# An antibody Fv against the addiction module killer protein

Target sequence: MVVTFEKEYLRDLYEKGISPDKKHRFQPEIIKNYIRRIKTLEEADEIEDLFSINSLNYEILTGDKQGISSIRVNNQYRIEFTVTHQESEPVITVCNILELSNHYK

Starting Fv: VH: EVQLVQSGAEVKKPGSSVKVSCKASGGSSSKYQFSWVRQAPGQGLEWMGGILPSIGFANYAQKFQGRVTITADESTSTAYMELSSLRSEDTAVYYCARFSIYSDSDTNSWGQGTLVTVSS VL: NFMLTQPHSVSESPGKTVTISCTRSSGSIGRSNVYWYQQRPGSAPTTVIYRNSERPSGVPDRFSGSIDSSSNSASLTISGLKTEDEADYYCQSKEFGLFIWVFGGGTKLTVL

This is the structural model for those sequences.
Amino acid sequence: MVVTFEKEYLRDLYEKGISPDKKHRFQPEIIKNYIRRIKTLEEADEIEDLFSINSLNYEILTGDKQGISSIRVNNQYRIEFTVTHQESEPVITVCNILELSNHYK
Amino acid sequence: EVQLVQSGAEVKKPGSSVKVSCKASGGSSSKYQFSWVRQAPGQGLEWMGGILPSIGFANYAQKFQGRVTITADESTSTAYMELSSLRSEDTAVYYCARFSIYSDSDTNSWGQGTLVTVSS
Amino acid sequence: NFMLTQPHSVSESPGKTVTISCTRSSGSIGRSNVYWYQQRPGSAPTTVIYRNSERPSGVPDRFSGSIDSSSNSASLTISGLKTEDEADYYCQSKEFGLFIWVFGGGTKLTVL
């Protein structure tokens, strides 16, 4: 699937392994897991490929975040993203990364 | 500042097609998106669709699905909107707009508009 | 999909303050950035507020934007009204996903 980023810090974490934004500083292990999860999204052919990967704990969020997809980075952090399909040629499925969020805060 | 320059006004017959261009001066195509918006006389702004040129991803409002095609040429920083099977109700000013793909970094810029008149 | 509802018209005297509302029908107003556009007759829209409350360079500080989660709305406030502020004003937000814009119906501001 194609991955895009809603915010510059999300791209920087993936491409550079750091964020210059002081509001979005994460421990190195979180960044390493984030990068690995983004690569998993890129390598998947379709969203349903994620359902069998137990460590991701894929879910669709509810309430204020209804329609947003989520995968775990660890026990505290999740990647929140949207999935959009282009059905005309070329056929593209895009995961747009919205946030690397602390799941319990 | 980015400037968006659109192609000139057009007069079309019902059943024909129109293709409007929008050229951006400056900026990387990998960091922005084009959107197309129209405004019929005395009416509000109506979103038609948009494109992310870097991956060729286009999305359309349901009302225009099947009649509108939005494309882009990254090498010239130009977006295109083609509307087919024109009707008199398609008489409007057609605007392009450009915005960052990043919600935390940018504002929108608007083109000057292109009047398309559909008359028999 | 959601709708953005604006009043059809508002009017106020020069030097006074006006507030234009933009109410979101479903999902939180805070899910996406809200933009405000000014359009004078015969002209293209211009951005007066982006990212809910930010002003582009050249927009006077008497223009301000805000979000209210309790009423699920955005507001454009114009203080010290001038006759040159007479225009149509549109709010705009995005659906989740790429390139899906939603406009409010627009508000005609008259400065009497």

The site on the addiction module killer protein had two neighboring parts. One was a charged stretch containing E6, K7, E8 and R11, met mainly by the antibody's CDR-H3 loop. The other was a strand surface containing V2, T82, T84, Q86, I92, V94, N96 and L98, shared between CDR-H2 and CDR-L3. Numbering is sequential along each chain and follows no antibody scheme.

All structures and effects came from computational predictions of the interface, and none was measured. Each variant was compared with the incumbent, the best design up to that point.

## CDR-L3 and CDR-H3 at either side of the site

The first variant combined heavy-chain S30→D + heavy-chain T107→V + light-chain F96→Y, and predicted affinity stayed about level. Neither heavy-chain position had a lasting contact with the target before or after. The light-chain tyrosine lay against target I68, T82 and L98 just as phenylalanine had, with no evident partner for its added hydroxyl. Elsewhere, heavy-chain S103 lost a hydrogen bond to target E6. The starting design remained the incumbent.

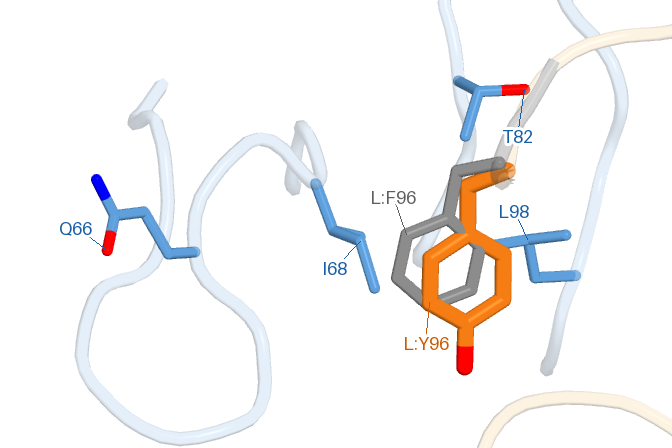
Light-chain F96→Y beside target Q66, I68, T82 and L98, with the old side chain in gray, the new one in orange and target residues in blue. Each close-up shows one of several predicted models, with close polar atoms joined by dashes; only those that persist from model to model count as bonds in the text.

Heavy-chain S103→N was expected to reduce affinity and was dropped. Serine had held target E6 through backbone pairing and further hydrogen bonds. Asparagine preserved most of this, but lost the bond from its side chain to the E6 backbone. A longer amide may fit awkwardly where two backbones run so close together.

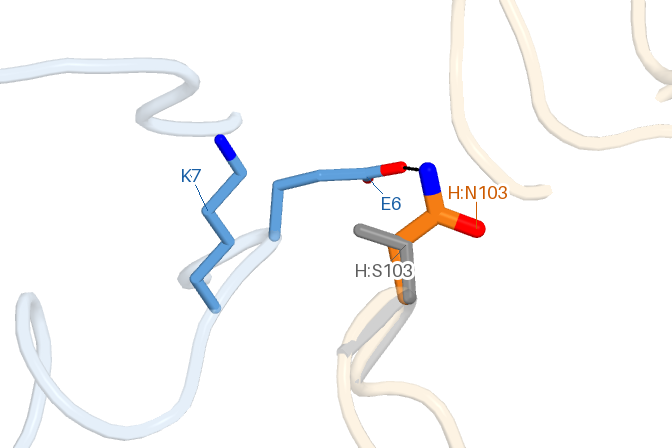
Heavy-chain S103→N beside target E6 and K7.

With heavy-chain Y102→N, predicted affinity was greatly reduced. Tyrosine had rested against target F5, K7, E8 and R11 while hydrogen bonding to R11. The variant could not be placed reliably, so its contacts were unknown. A plausible reading is that a small amide could not replace a broad ring, which can cover the greasy stems of charged side chains.

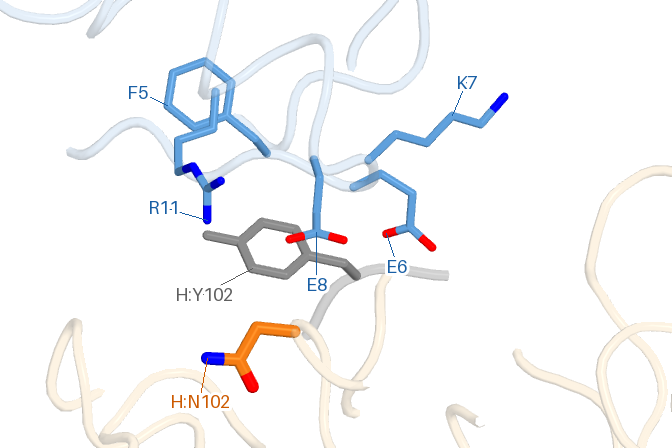
Heavy-chain Y102→N, laid onto the earlier design's pose, with target F5, E6, K7, E8 and R11.

## CDR-H2 on the strand surface

Heavy-chain F57→T was expected to reduce affinity sharply. Phenylalanine had spread across target T84, H85, Q86, I92 and V94, whereas threonine only grazed I92. The backbone hydrogen bond from neighboring heavy-chain A58 to target Q86 also disappeared. The ring probably both buried a hydrophobic patch and steadied its own loop.

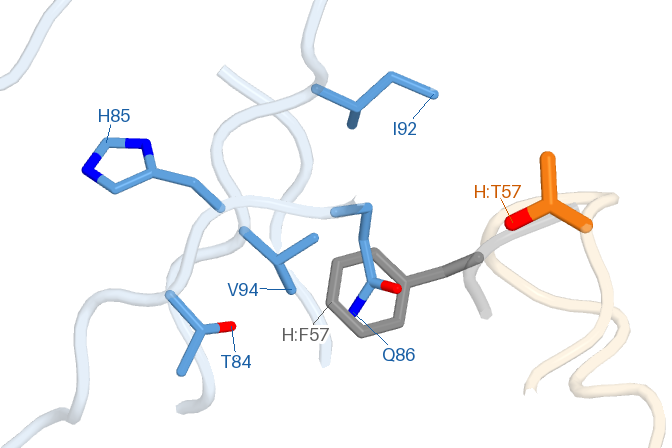
Heavy-chain F57→T against target T84, H85, Q86, I92 and V94.

Next came heavy-chain F57→T + heavy-chain D104→W + light-chain G97→Q, which greatly reduced modelled affinity. In the incumbent, heavy-chain D104 had touched target K7 and bonded to the backbone of E8, while light-chain G97 had brushed target T82 and T84. No dependable binding arrangement emerged for the variant. Since the threonine swap had been costly alone, the other two could not be judged, and the starting design stood.

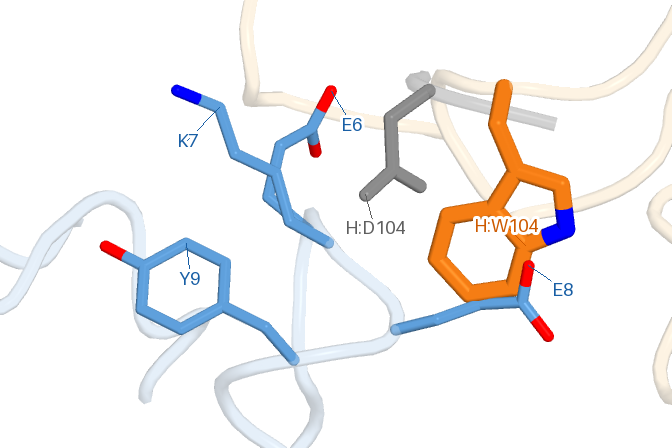
Heavy-chain D104→W, laid onto the earlier design's pose, with target E6, K7, E8 and Y9.

## CDR-H1 and the loops around the strands

Heavy-chain S28→F + heavy-chain S30→D + light-chain F96→Y was expected to enhance affinity, and this variant became the incumbent. Heavy-chain D30 formed a salt bridge with target R11, where serine had made no lasting contact. Heavy-chain position 28 stayed clear of the target, and light-chain Y96 kept the old ring's partners.

The aspartate and tyrosine had also appeared in the first variant, without that bridge or any benefit. Heavy-chain F28 may have helped position CDR-H1, but the two variants also differed at heavy-chain 107, so no single swap could take the credit.

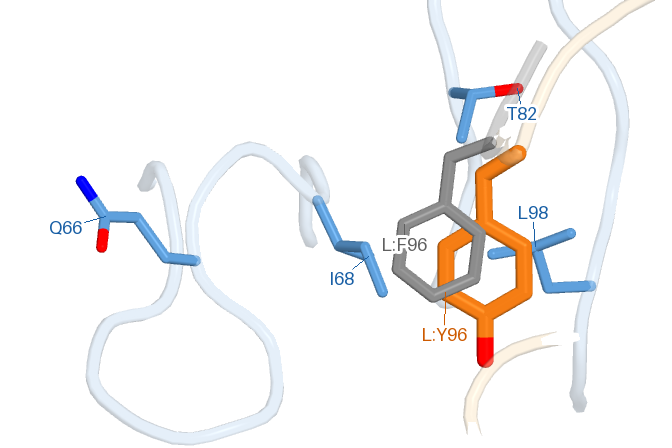
Light-chain F96→Y among target Q66, I68, T82 and L98.

Heavy-chain G56→F left predicted affinity essentially unchanged and was not kept. Glycine had only skimmed target Q86 and I92. Phenylalanine leaned on target P90, and its backbone hydrogen bonded to Q86. The added contacts did not explain the flat result.

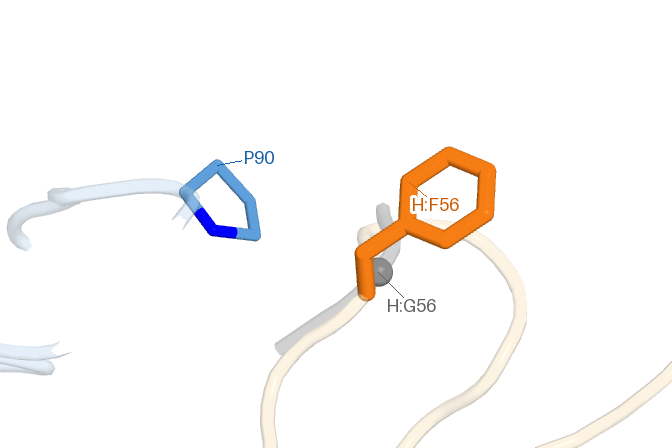
Heavy-chain G56→F beside target P90.

Light-chain L98→Y enhanced predicted affinity and was carried forward. Leucine had made glancing contact with target T4, T84, V94 and N96, while tyrosine settled against T82. The backbone of adjacent light-chain G97 also gained a hydrogen bond to target N96. The larger, flatter side chain seems to have seated CDR-L3 more firmly on the strands.

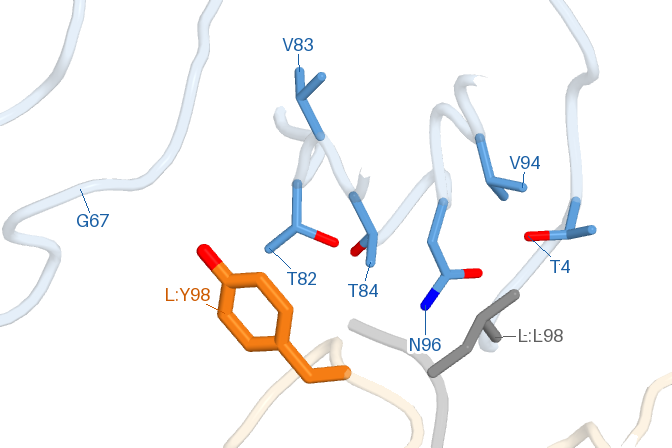
Light-chain L98→Y with target T4, T82, T84, V94 and N96 among the surrounding residues.

The combination heavy-chain F34→M + heavy-chain D106→G + light-chain N33→S was expected to enhance affinity, and all three swaps entered the incumbent. None of these positions held a steady target contact before or after. Elsewhere, heavy-chain K31 came to rest on target R11, heavy-chain S105 gained a hydrogen bond to target E8, and light-chain Y96 left target I68 and met E6. This suggested an indirect adjustment of the loops, though the responsible swap was not isolated.

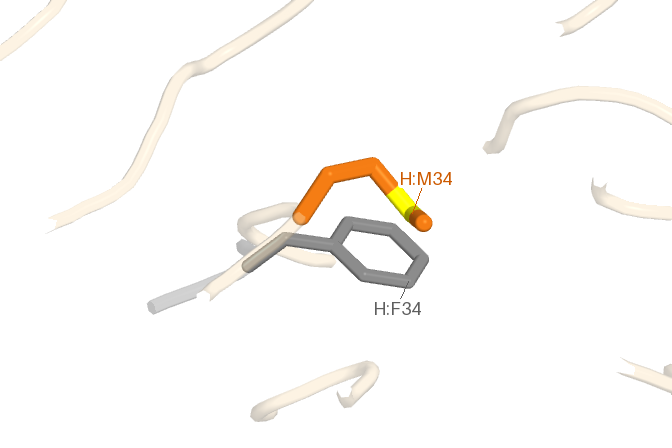
Heavy-chain F34→M, with no target residue near enough to be drawn.

## Around target E6

Light-chain K94→V reduced predicted affinity and was discarded. Lysine had formed a salt bridge with target E6, which the short, uncharged valine could not replace. Light-chain Y96 also lost its packing and hydrogen bond with target K7. New contacts elsewhere apparently did not compensate, pointing to the value of a positive charge within reach of E6.

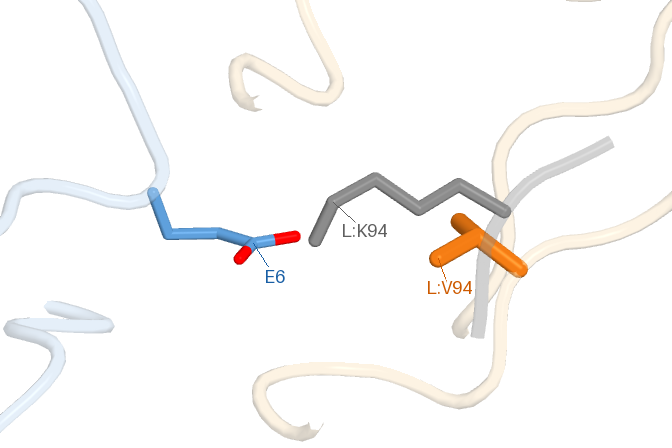
Light-chain K94→V beside target E6.

For heavy-chain A58→I + light-chain K94→H + light-chain G97→Y, the prediction was a large reduction in affinity. The variant had no trustworthy placement, leaving only the old contacts as clues. Heavy-chain A58 had bonded through its backbone to target Q86, light-chain K94 had paired with target E6, and the light-chain G97 backbone had bonded to target E6, T82 and N96. Histidine is usually neutral and tyrosine needs far more room than glycine, so lost charge and crowding were both possible causes.

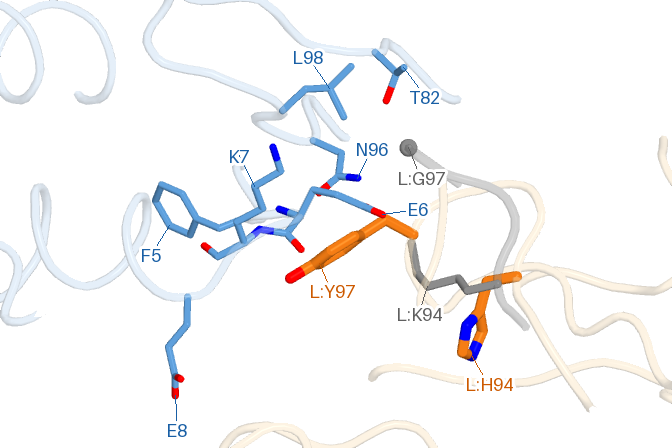
Light-chain G97→Y + light-chain K94→H, laid onto the earlier design's pose, near target residues including E6, T82 and N96.

Heavy-chain S103→T made little difference to expected affinity, so serine stayed. Threonine kept the backbone pairing and packing with target E6 but lost the side-chain bond to its backbone. Asparagine had lost that bond too, so its absence alone seemed insufficient to explain the earlier penalty. Threonine's compactness may have helped, as may new contacts such as a salt bridge between heavy-chain K31 and target E8.

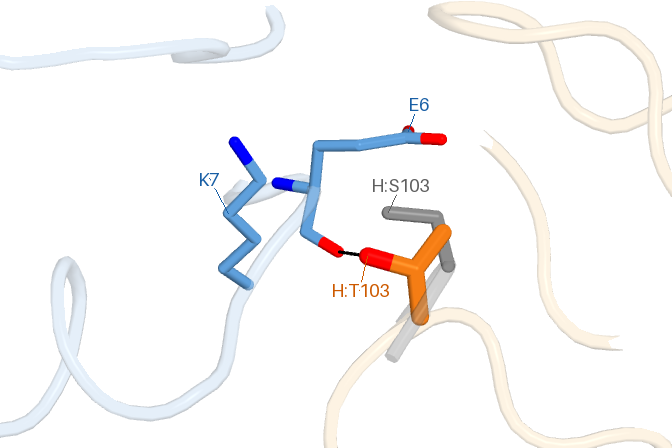
Heavy-chain S103→T next to target E6 and K7.

## CDR-H3 along the charged stretch

Heavy-chain Y102→D + heavy-chain D104→Y + light-chain F99→L was expected to reduce affinity greatly. Heavy-chain D102 formed a salt bridge with target R11 but gave up the ring's packing on F5, K7 and E8, and heavy-chain D30 lost its own bridge to that arginine. Heavy-chain position 104 shifted from target K7 to E8, while light-chain position 99 let go of target T4 and V94. The variant had in effect moved a charge pair and shed aromatic packing on both chains, though blame could not be apportioned.

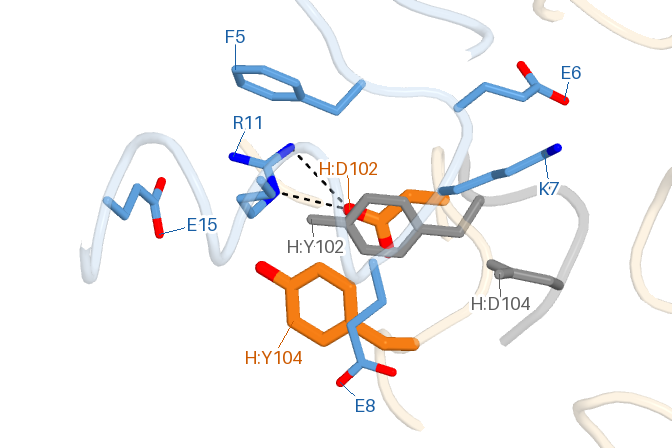
Heavy-chain Y102→D + heavy-chain D104→Y with target F5, E6, K7, E8, R11 and E15.

Another variant, heavy-chain Y102→D + heavy-chain S105→Q + light-chain F99→Y, reduced computed affinity and likewise left the incumbent in place. This time heavy-chain D102 touched only target K7, and heavy-chain Q105 lacked serine's hydrogen bond to target E8. Light-chain Y99 gained hydrogen bonds to target T4 and N96, but any benefit was hidden. Every variant lacking heavy-chain Y102 had fared worse, consistent with a need for its ring.

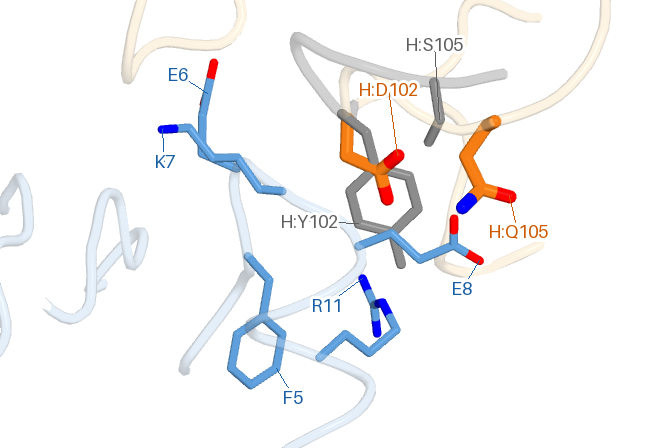
Heavy-chain Y102→D + heavy-chain S105→Q with target F5, E6, K7, E8 and R11.

## CDR-H2 and CDR-H1, from the strands to target R11

Heavy-chain F57→T, now made on the updated incumbent, was expected to reduce affinity. Threonine kept contact with target Q86 and I92 but not T84 or V94, and heavy-chain A58 again lost its backbone bond to target Q86. The penalty was milder than in the starting design, perhaps because threonine sat closer here or because the other loops gave more support.

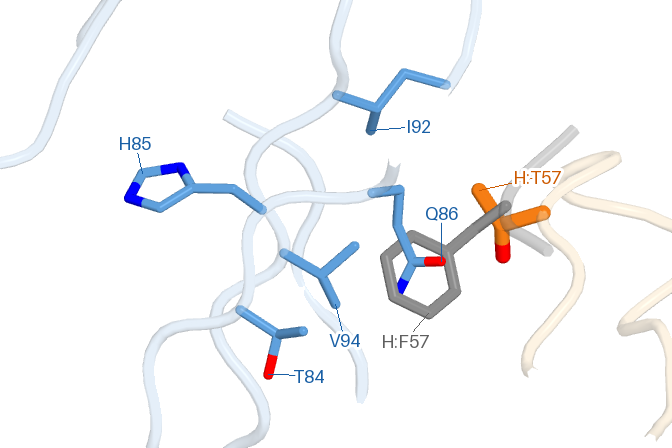
Heavy-chain F57→T facing target T84, H85, Q86, I92 and V94.

With heavy-chain K31→D + heavy-chain G56→E + light-chain Y96→F, modelled affinity held roughly steady, and the incumbent was retained. Heavy-chain D31 replaced lysine's packing on target R11 with a salt bridge, while heavy-chain D30 lost its bridge, probably an even exchange. Heavy-chain E56 preserved the backbone bond to target Q86. Light-chain F96 still lay against target E6, K7 and L98 without tyrosine's hydrogen bonds, suggesting that the hydroxyl was dispensable.

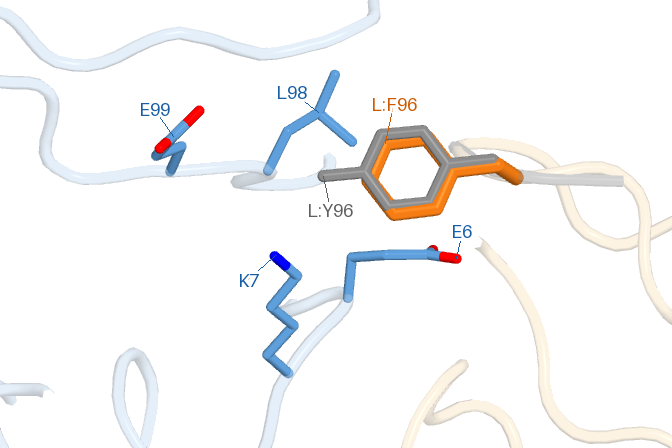
Light-chain Y96→F among target E6, K7, L98 and E99.

Heavy-chain K31→D + heavy-chain I55→W + heavy-chain F57→M was predicted to reduce affinity steeply. The aspartate again paired with target R11, but now also sat near the like charge of target E8. Tryptophan added target T4 to isoleucine's contact with V2. Methionine kept target Q86, I92 and V94 and exchanged T84 for V2. Across the interface, light-chain Y96 released target K7 and light-chain Y98 moved from target T82 to T84. Repulsion, added bulk and loss of a rigid ring could each have contributed.

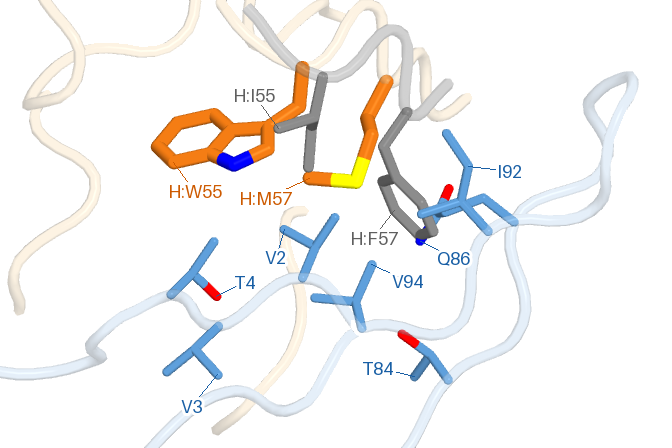
Heavy-chain F57→M + heavy-chain I55→W over target V2, V3, T4, T84, Q86, I92 and V94.

## The whole interface

The best design overall carried heavy-chain S28→F + S30→D + F34→M + D106→G and light-chain N33→S + F96→Y + L98→Y. Together these swaps were expected to enhance affinity greatly over the starting Fv.

Final Fv: VH: EVQLVQSGAEVKKPGSSVKVSCKASGGFSDKYQMSWVRQAPGQGLEWMGGILPSIGFANYAQKFQGRVTITADESTSTAYMELSSLRSEDTAVYYCARFSIYSDSGTNSWGQGTLVTVSS VL: NFMLTQPHSVSESPGKTVTISCTRSSGSIGRSSVYWYQQRPGSAPTTVIYRNSERPSGVPDRFSGSIDSSSNSASLTISGLKTEDEADYYCQSKEYGYFIWVFGGGTKLTVL

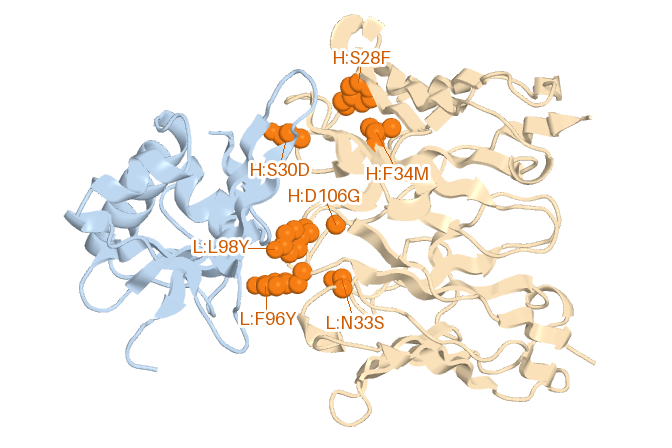
The final complex, with the target in pale blue, the binder in pale orange and side chains that differ from the start as orange spheres.

The predictions favored aromatic side chains on both parts of the site: heavy-chain F57 over target T84, Q86, I92 and V94, heavy-chain Y102 along target F5, K7 and E8, and light-chain Y98 against target T82. At light-chain 96, either phenylalanine or tyrosine appeared acceptable.

Around these rings, they favored complementary charge and close backbone contact. Target E6 was best served by a lysine at light-chain 94 and a small hydroxyl-bearing residue at heavy-chain 103. Target R11 accepted an aspartate at heavy-chain 30 or 31, with no sign that having both helped. Backbone bonds from heavy-chain A58 and light-chain G97 appeared worth preserving, although those positions were only changed alongside others.

The predictions argued against replacing the rings at heavy-chain 57 and 102 with small polar residues, removing the charge at light-chain 94, or putting asparagine at heavy-chain 103. More tentatively, they disfavored bulk at light-chain 97 and an added acid close to target E8.